Recognition of a DUF3105 domain by a minibinder

The target was a DUF3105 domain-containing protein from a Chloroflexota bacterium: MRILRRNSPWIAALALILLAAACGGGDKELDLSDYAYPVEKIDEIDDRNHFPTGQTYDAYNSDPPTSGPHADTFAPAGVSELAVAREVAVHNMEHAGVVVWYNCQAEPALDADACTTLRNQLSQVVLQEVAGGNEVLMTPYSLMETRIALTAWGYLDTFEEFDDARVRDFINTFECNFDPEGFC

The starting binder had 64 residues: NDDDKELIVYHEWKDGDLIIYLYKYDKDGDIVDSDFYVYTEKKDGLIYVYIKDDDGHKFTYIFR

In silico complex, binder last:
């Protein structure tokens, strides 16, 4: 798809759809043109089967995962300092949630004070967004190669330095984008 | 090493009570014995649940 056509009649139609997509009950239309940061669309794994929590799945197509089969439980919205299993976090994303992943040991590894600073910076954003009504889970993830990852069903954004606006904009752009069970 | 532990956490509402289930697992998939210390706060129509484990890990969850 070429979005760079400047005289496309579809640009006017998309603007009208955005105005009509003021919320209310289910899926919102995603408009990536309003997200100012790099983001990767990951091919969706079209298998949303549950398995018992505690079991692992080794065929995810991104790291952190963004879709696929998952645990039969999901975590409550908020902040965890121990890793929530990635198979559980995929269930959170099936519920239209966003997951904020961090790794203080990603190269170059943070010392304890810098890690605490990063956790506090991310936690403040996440807890404000959850208190404001967004479904967000924050978890450490020691296997990822980047410092920070943001995921929603089928989307991945990775970066190194805490960026308050980037985290907030991801949550507000992608939360409730994929909502097959109608939680939004 | 605590970095190799995972948390399984979920909740239910039962008879008007919020019940939170926490299990800590090691790399071998075994449940690790742990105490959890819980403090709750109602603020602005929300329920804040603050949890701390034996190793000082903190968890904050918000419910409506």
């Amino acid at each position: 798809m070429r979005i760079l056509r400047r005289n496309s009649p579809w640009i006017a139609a998309l603007a009208l759809i955005l105005l009509a997509a003021a919320c209310g009950g289910g899926d919102k239309e995603l408009d990536l043109s309003d997200y100012a940061y790099p983001v990767e669309k990951i091919d969706e794994i079209d298998d949303r089967n549950h398995f018992p929590t505690g079991q692992t799945y080794d065929a995810y197509n991104s790291d952190p995962p963004t879709s696929g089969p998952h645990a039969d439980t999901f975590a409550p919205a908020g902040v965890s300092e121990l890793a929530v299993a990635r198979e559980v976090a995929v269930h959170n994303m099936e519920h239209a949630g966003v997951v904020v992943w961090y790794n203080c040991q990603a190269e170059p590894a943070l010392d304890a004070d810098a890690c605490t600073t990063l956790r506090n910076q991310l936690s403040q954003v996440v807890l404000q967004e959850v208190a404001g009504g967004n479904e967000v889970l924050m978890t450490p993830y020691s296997l990822m190669e980047t410092r920070i990852a943001l995921t929603a069903w089928g989307y991945l954004d990775t970066f190194e330095e805490f960026d308050d606006a980037r985290v907030r904009d991801f949550i507000n752009t992608f939360e409730c984008n994929f909502d097959p069970e109608g939680f939004c | 090493n605590d970095d190799d532990k995972e948390l399984i956490v979920y909740h239910e509402w039962k008879d008007g009570d919020l019940i939170i289930y926490l299990y800590k697992y090691d790399k071998d998939g075994d449940i690790v014995d742990s105490d959890f210390y819980v403090y709750t706060e109602k603020k602005d129509g929300l329920i804040y649940v603050y949890i701390k484990d034996d190793d000082g890990h903190k968890f904050t969850y918000i419910f409506r």

In the starting model, the binder's fifth strand formed backbone hydrogen bonds with target A77, V79 and E81, and its first strand with target A83. Nearby lay target P76, L82 and a helical patch of L127, V130 and A131. All structures and effects on binding were computed, not measured. Each mutant was made from, and compared with, the best design so far, called the baseline.

According to the prediction, L7→F/V9→T/Y10→S/I62→L made the binder far worse at holding the target. The binder shifted, and F7 gained contacts with target L82 and A85, while T9 and S10 kept their predecessors' partners. L62 lost target L127, suggesting that leucine, branched farther from the backbone, fitted the helix less well.

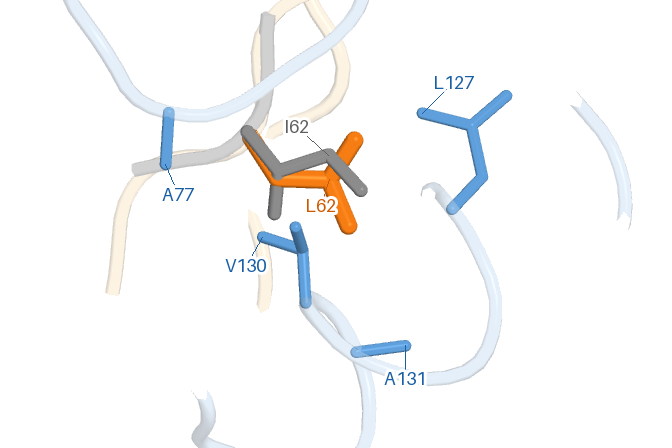
I62→L near target A77, L127, V130 and A131, with the old side chain gray (overlaid on the new pose), the new one orange and target residues blue. Dashes in these pictures mark polar contacts in a single prediction; some don't hold up in repeat predictions, and the text doesn't count them.

D2→S/D4→N/I20→L/K42→E strengthened predicted binding, and this mutant became the baseline. L20, in the second strand, now grazed target P76, while binder E6 left target A85. S2 still brushed target L82, and positions 4 and 42 stayed clear. These small differences did not explain the gain.

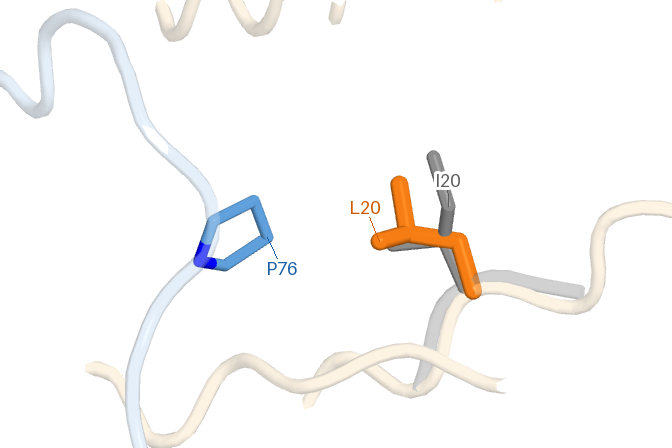
I20→L beside target P76.

D17→N/F63→L appeared highly unfavorable to binding in the model. Neither residue at position 17 engaged the target. F63 had rested against target P76, but L63 only skimmed it in a shifted pose. Aromatic faces stack well on proline, so losing the ring was a plausible cause.

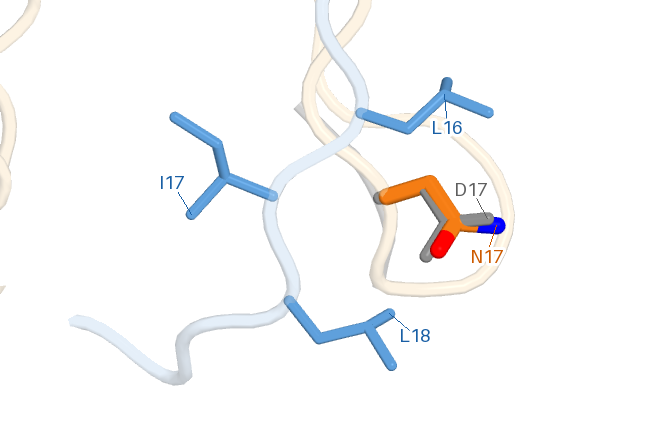
D17→N near target L16, I17 and L18, with the old binder overlaid.

With D17→V/L20→A, the modelled binder held the target much less firmly. V17 reached target R5, but the short A20 traded a light touch on target P76 for one on target M1, and binder V9 lost target A75. Trimming the leucine may have removed support near the proline.

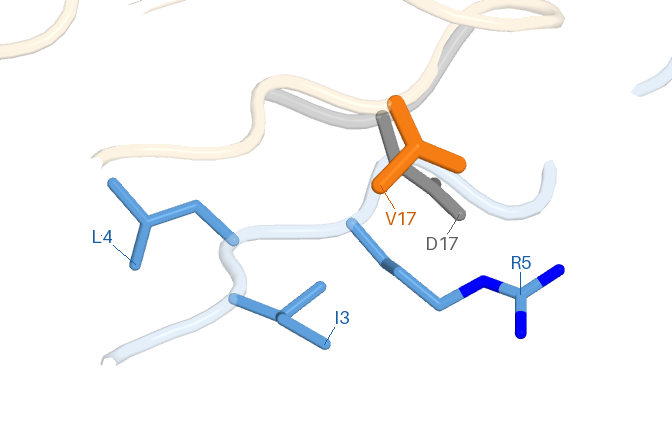
D17→V near target I3, L4 and R5, with the old binder overlaid.

The prediction made I8→K/D17→N a much poorer binder. K8 met target T53 as isoleucine had, N17 remained out of contact, and the pose moved. Lysine is charged and favors strands less than isoleucine, but the contacts offered no clear explanation.

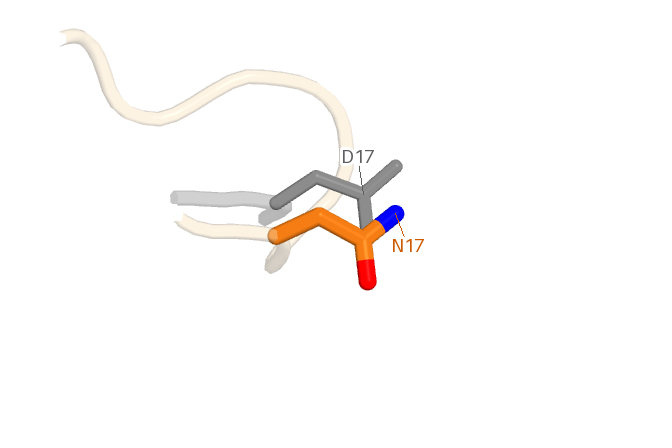
D17→N, with the old binder overlaid and no target residue close enough to draw.

I62→L/F63→K greatly weakened computed binding. L62 lost both target L127 and the backbone bond to target A77, and K63 abandoned target P76. The end of the strand pairing seemed to have frayed, despite new contacts from binder H11 and R64.

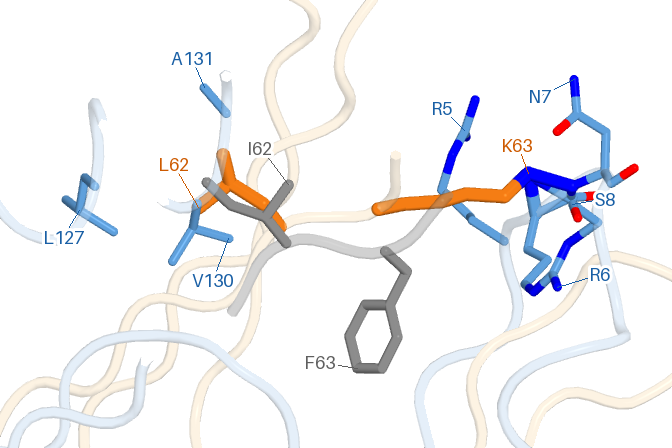
I62→L/F63→K with target R5 to S8, L127, V130 and A131.

L46→Y/R64→Y seemed strongly unfavorable in the calculation. Y46 added a hydrogen bond to the backbone of target A131, but Y64 lost arginine's bonds to the backbone of target V130 and A131. The binder moved, and its I62 left target A131. The rings may have been too bulky for this helix end.

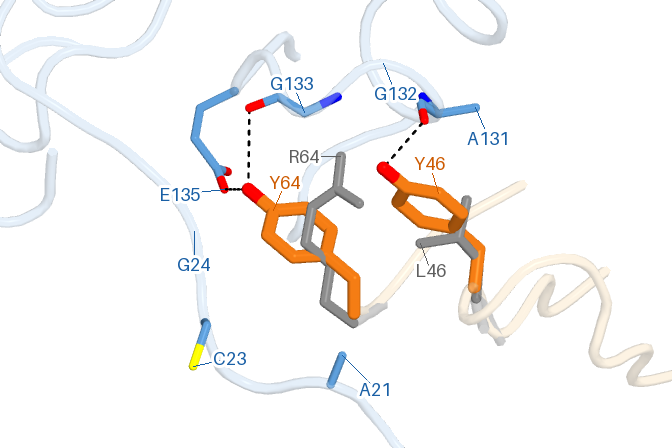
L46→Y/R64→Y near target A131, G132, G133 and E135, with the old binder overlaid.

With G45→W/I47→D/G56→E/H57→V, the binder was predicted to hold far less firmly, and it could not be placed reliably. H57 had touched target L82 and G56 had grazed target E81, whereas positions 45 and 47 had made no lasting contact. Replacing two glycines and putting aspartate in place of isoleucine may have disturbed the fold.

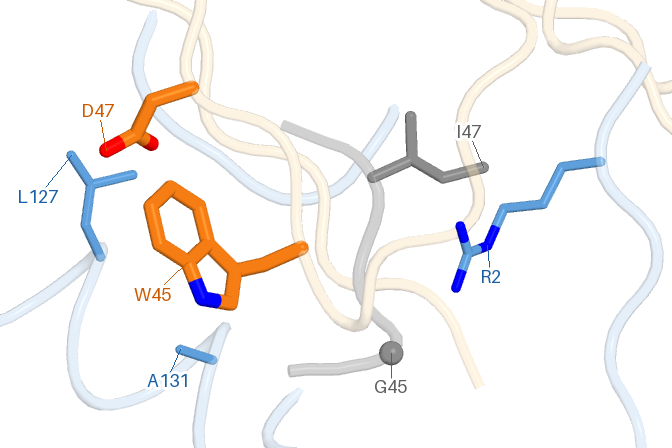
G45→W/I47→D overlaid on the baseline pose, near target R2, L127 and A131.

By the prediction, K24→Q/F59→Y left the binder much worse at holding the target, with no trustworthy pose. K24 and F59 had both leaned on target L82, and F59 also on target S80. A shorter side chain and an added hydroxyl might have spoiled this largely nonpolar contact.

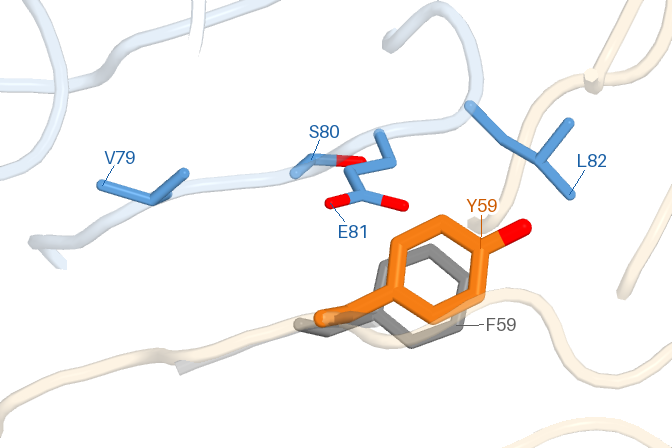
F59→Y overlaid on the baseline pose, beside target V79 to L82.

Y10→E/D53→E sharply weakened predicted binding and left the pose uncertain. Y10 had covered target T73, while D53 had only brushed target L82. Exchanging the ring for a carboxylate was the more drastic change, although its effect was not isolated.

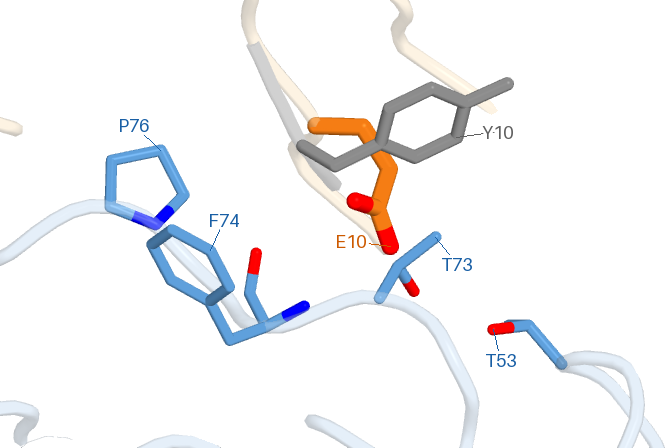
Y10→E overlaid on the baseline pose, near target T53, T73, F74 and P76.

F59→H/I62→T appeared very unfavorable in the model, which found no dependable placement. F59 had lain against target S80 and L82, and I62 against the helical patch. Both replacements were more polar and probably suited these surfaces poorly.

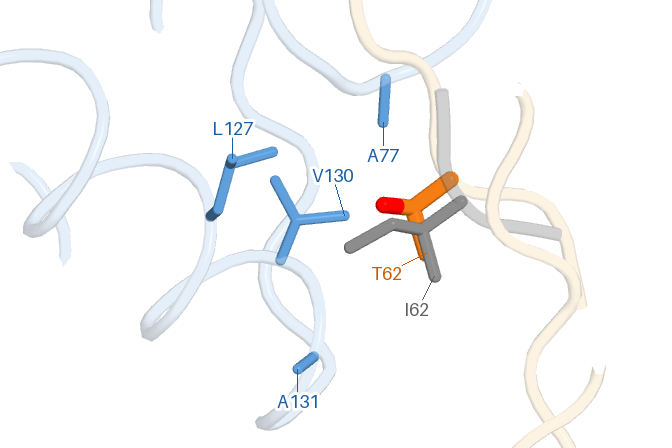
I62→T overlaid on the baseline pose, near target A77, L127, V130 and A131.

With F59→M/Y61→F, the modelled binder held the target more firmly, and this mutant became the baseline. M59 kept target S80 but released L82, while F61, lacking tyrosine's hydroxyl, touched target G78 as well as P76. In the shifted pose, binder N4 met target Y141 and L143 and binder K5 bonded to the backbone of target G54, although binder I62 left target A131. The two nonpolar replacements may have let the strand seat better, but neither could be credited alone.

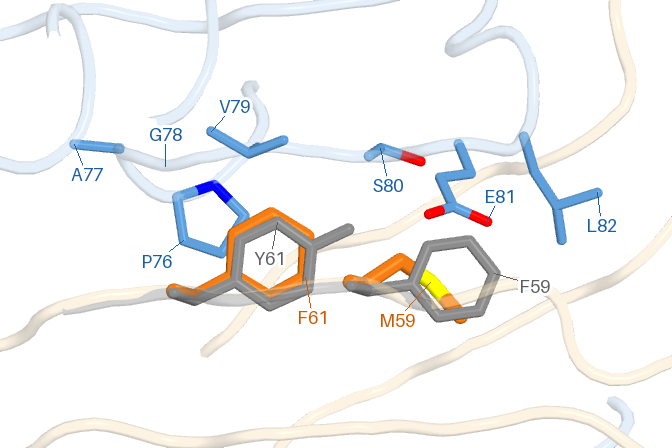
F59→M/Y61→F along target P76 to L82, with the old binder overlaid.

According to the prediction, D3→E/S34→F/K58→R/I62→L made the binder far worse. R58 added a salt bridge to target E81 but approached the like charge of target R119. L62 exchanged target L127 for A131, and E3 and F34 made no contact. The binder shifted and lost its N4 contacts and K5 hydrogen bond, so the salt bridge evidently did not compensate.

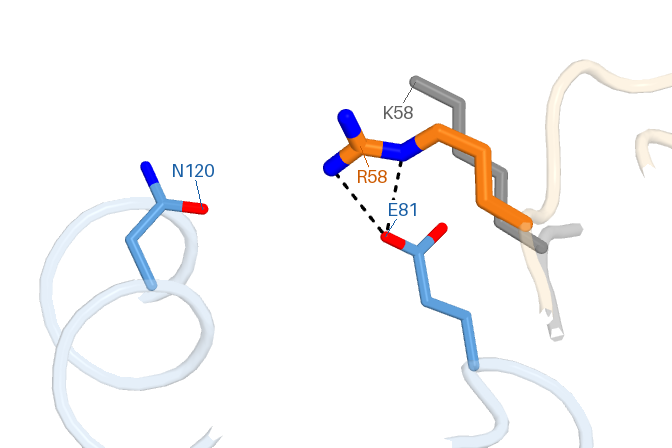
K58→R near target E81 and N120, with the old binder overlaid.

E42→P/M59→L left predicted binding about as it was, and the baseline stood. P42 gave up a faint contact with target L16, L59 met target S80 as methionine had, and binder I62 regained target A131. Position 59 apparently accepted either aliphatic side chain.

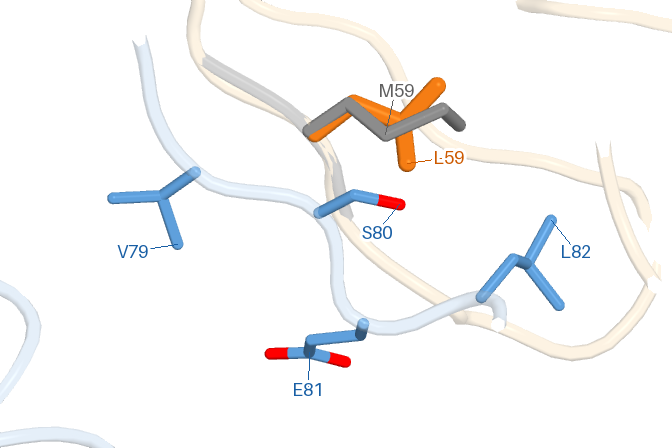
M59→L beside target V79 to L82.

N1→D/E6→W/Y23→L/D53→V seemed highly unfavorable to modelled binding. W6 touched target A83 and A85 but lost glutamate's hydrogen bonds to A83, and L23 lost target I3. V53 settled against target L82, while D1 stayed clear. The pose shifted and the N4 contacts and K5 bond vanished, perhaps because tryptophan disrupted that binder loop.

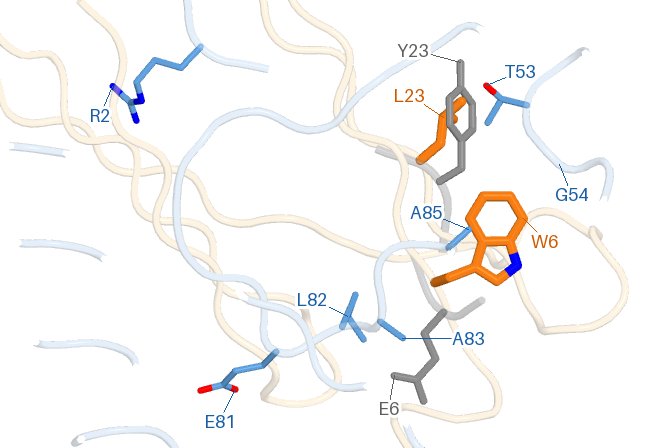
E6→W/Y23→L with target R2, T53, G54, E81 to A83 and A85.

With V9→F/D33→V, the binder held much less firmly in the calculation. F9 kept target A75 and P76 and added a backbone bond to target T73, while V33 made no contact. The larger ring may have displaced the binder, which again lost the N4 contacts and K5 bond.

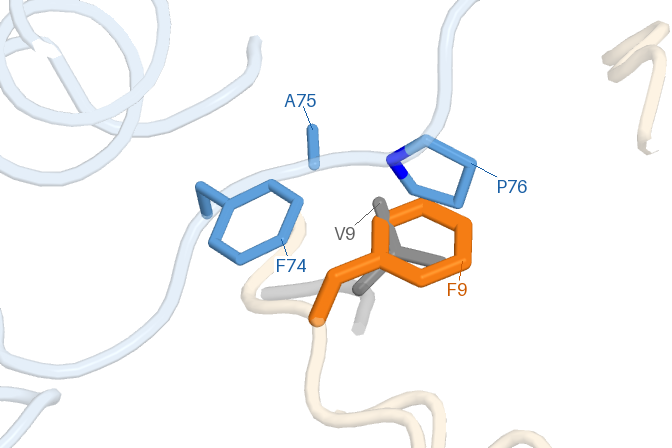
V9→F beside target F74, A75 and P76.

The prediction left the binder no better or worse with K5→F/Y23→Q, and the baseline was kept. F5 exchanged lysine's contacts with target G54 and A85 for a backbone bond to target A83, and Q23 lost target I3. As the pose shifted, binder N4 let go, but binder S2 and D3 reached target E81 and S142. The loop thus seemed to have more than one workable arrangement.

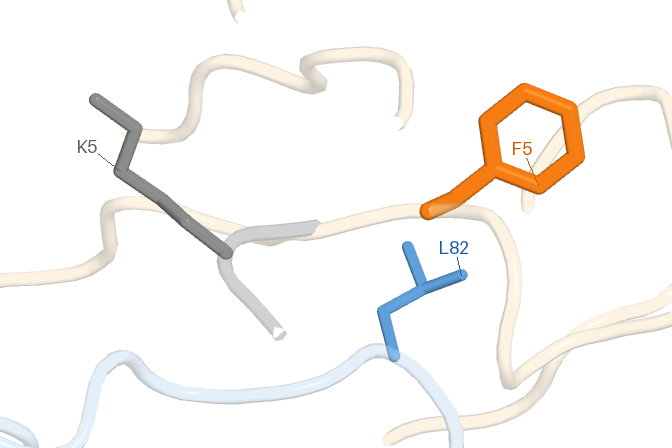
K5→F near target L82, with the old binder overlaid.

N4→T/L18→W/V32→M/I62→Y greatly weakened computed binding. T4 lost target Y141 and L143, W18 reached target L16 and L18, and M32 stayed clear. Y62 bonded to target E135 but left target L127, and the shifted binder lost its K5 contacts. Tyrosine may have been too long for isoleucine's place.

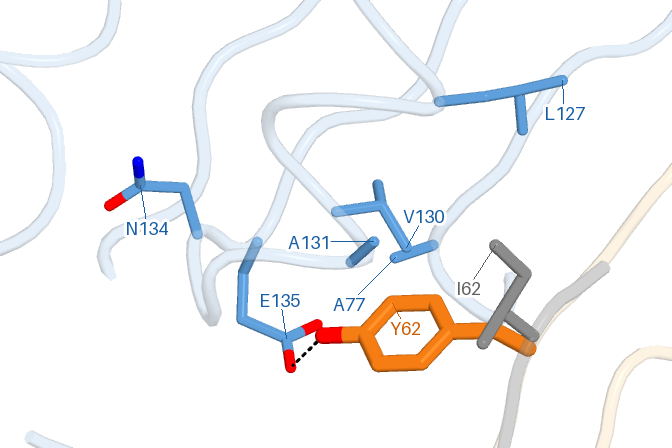
I62→Y near target A77, L127, V130, A131, N134 and E135.

The best design, predicted to bind better than the start and with a confidently modelled interface, carried D2→S/D4→N/I20→L/K42→E/F59→M/Y61→F: NSDNKELIVYHEWKDGDLILYLYKYDKDGDIVDSDFYVYTEEKDGLIYVYIKDDDGHKMTFIFR

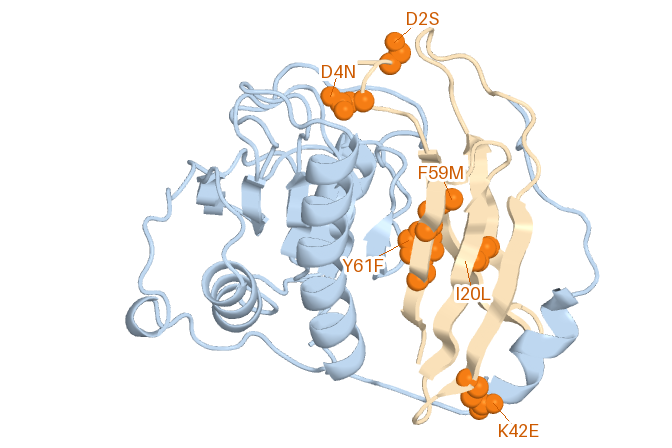
The final complex, with the target pale blue, the binder pale orange and the mutated side chains as orange spheres.

The predictions favored a binder that paired its backbone with the target, through binder K58, T60 and I62 along target E81, V79 and A77, and through binder E6 and L7 at target A83 and A85. They favored nonpolar methionine or leucine at binder position 59, phenylalanines at 61 and 63 against target P76, isoleucine at 62 against target L127 and V130, and arginine at 64 bonding to the helix end. The binder's first strand did best with compact I8 and V9 followed by aromatic Y10, while its preceding loop tolerated some rearrangement.

The changes to avoid were polar residues at binder position 59, any tested replacement of I62, loss of the ring at 63, and added bulk at 6, 9, 46 or 64. Because mutations always came in groups, these preferences remained inferences. A new hydrogen bond or salt bridge was no guarantee of better predicted binding when existing contacts were lost.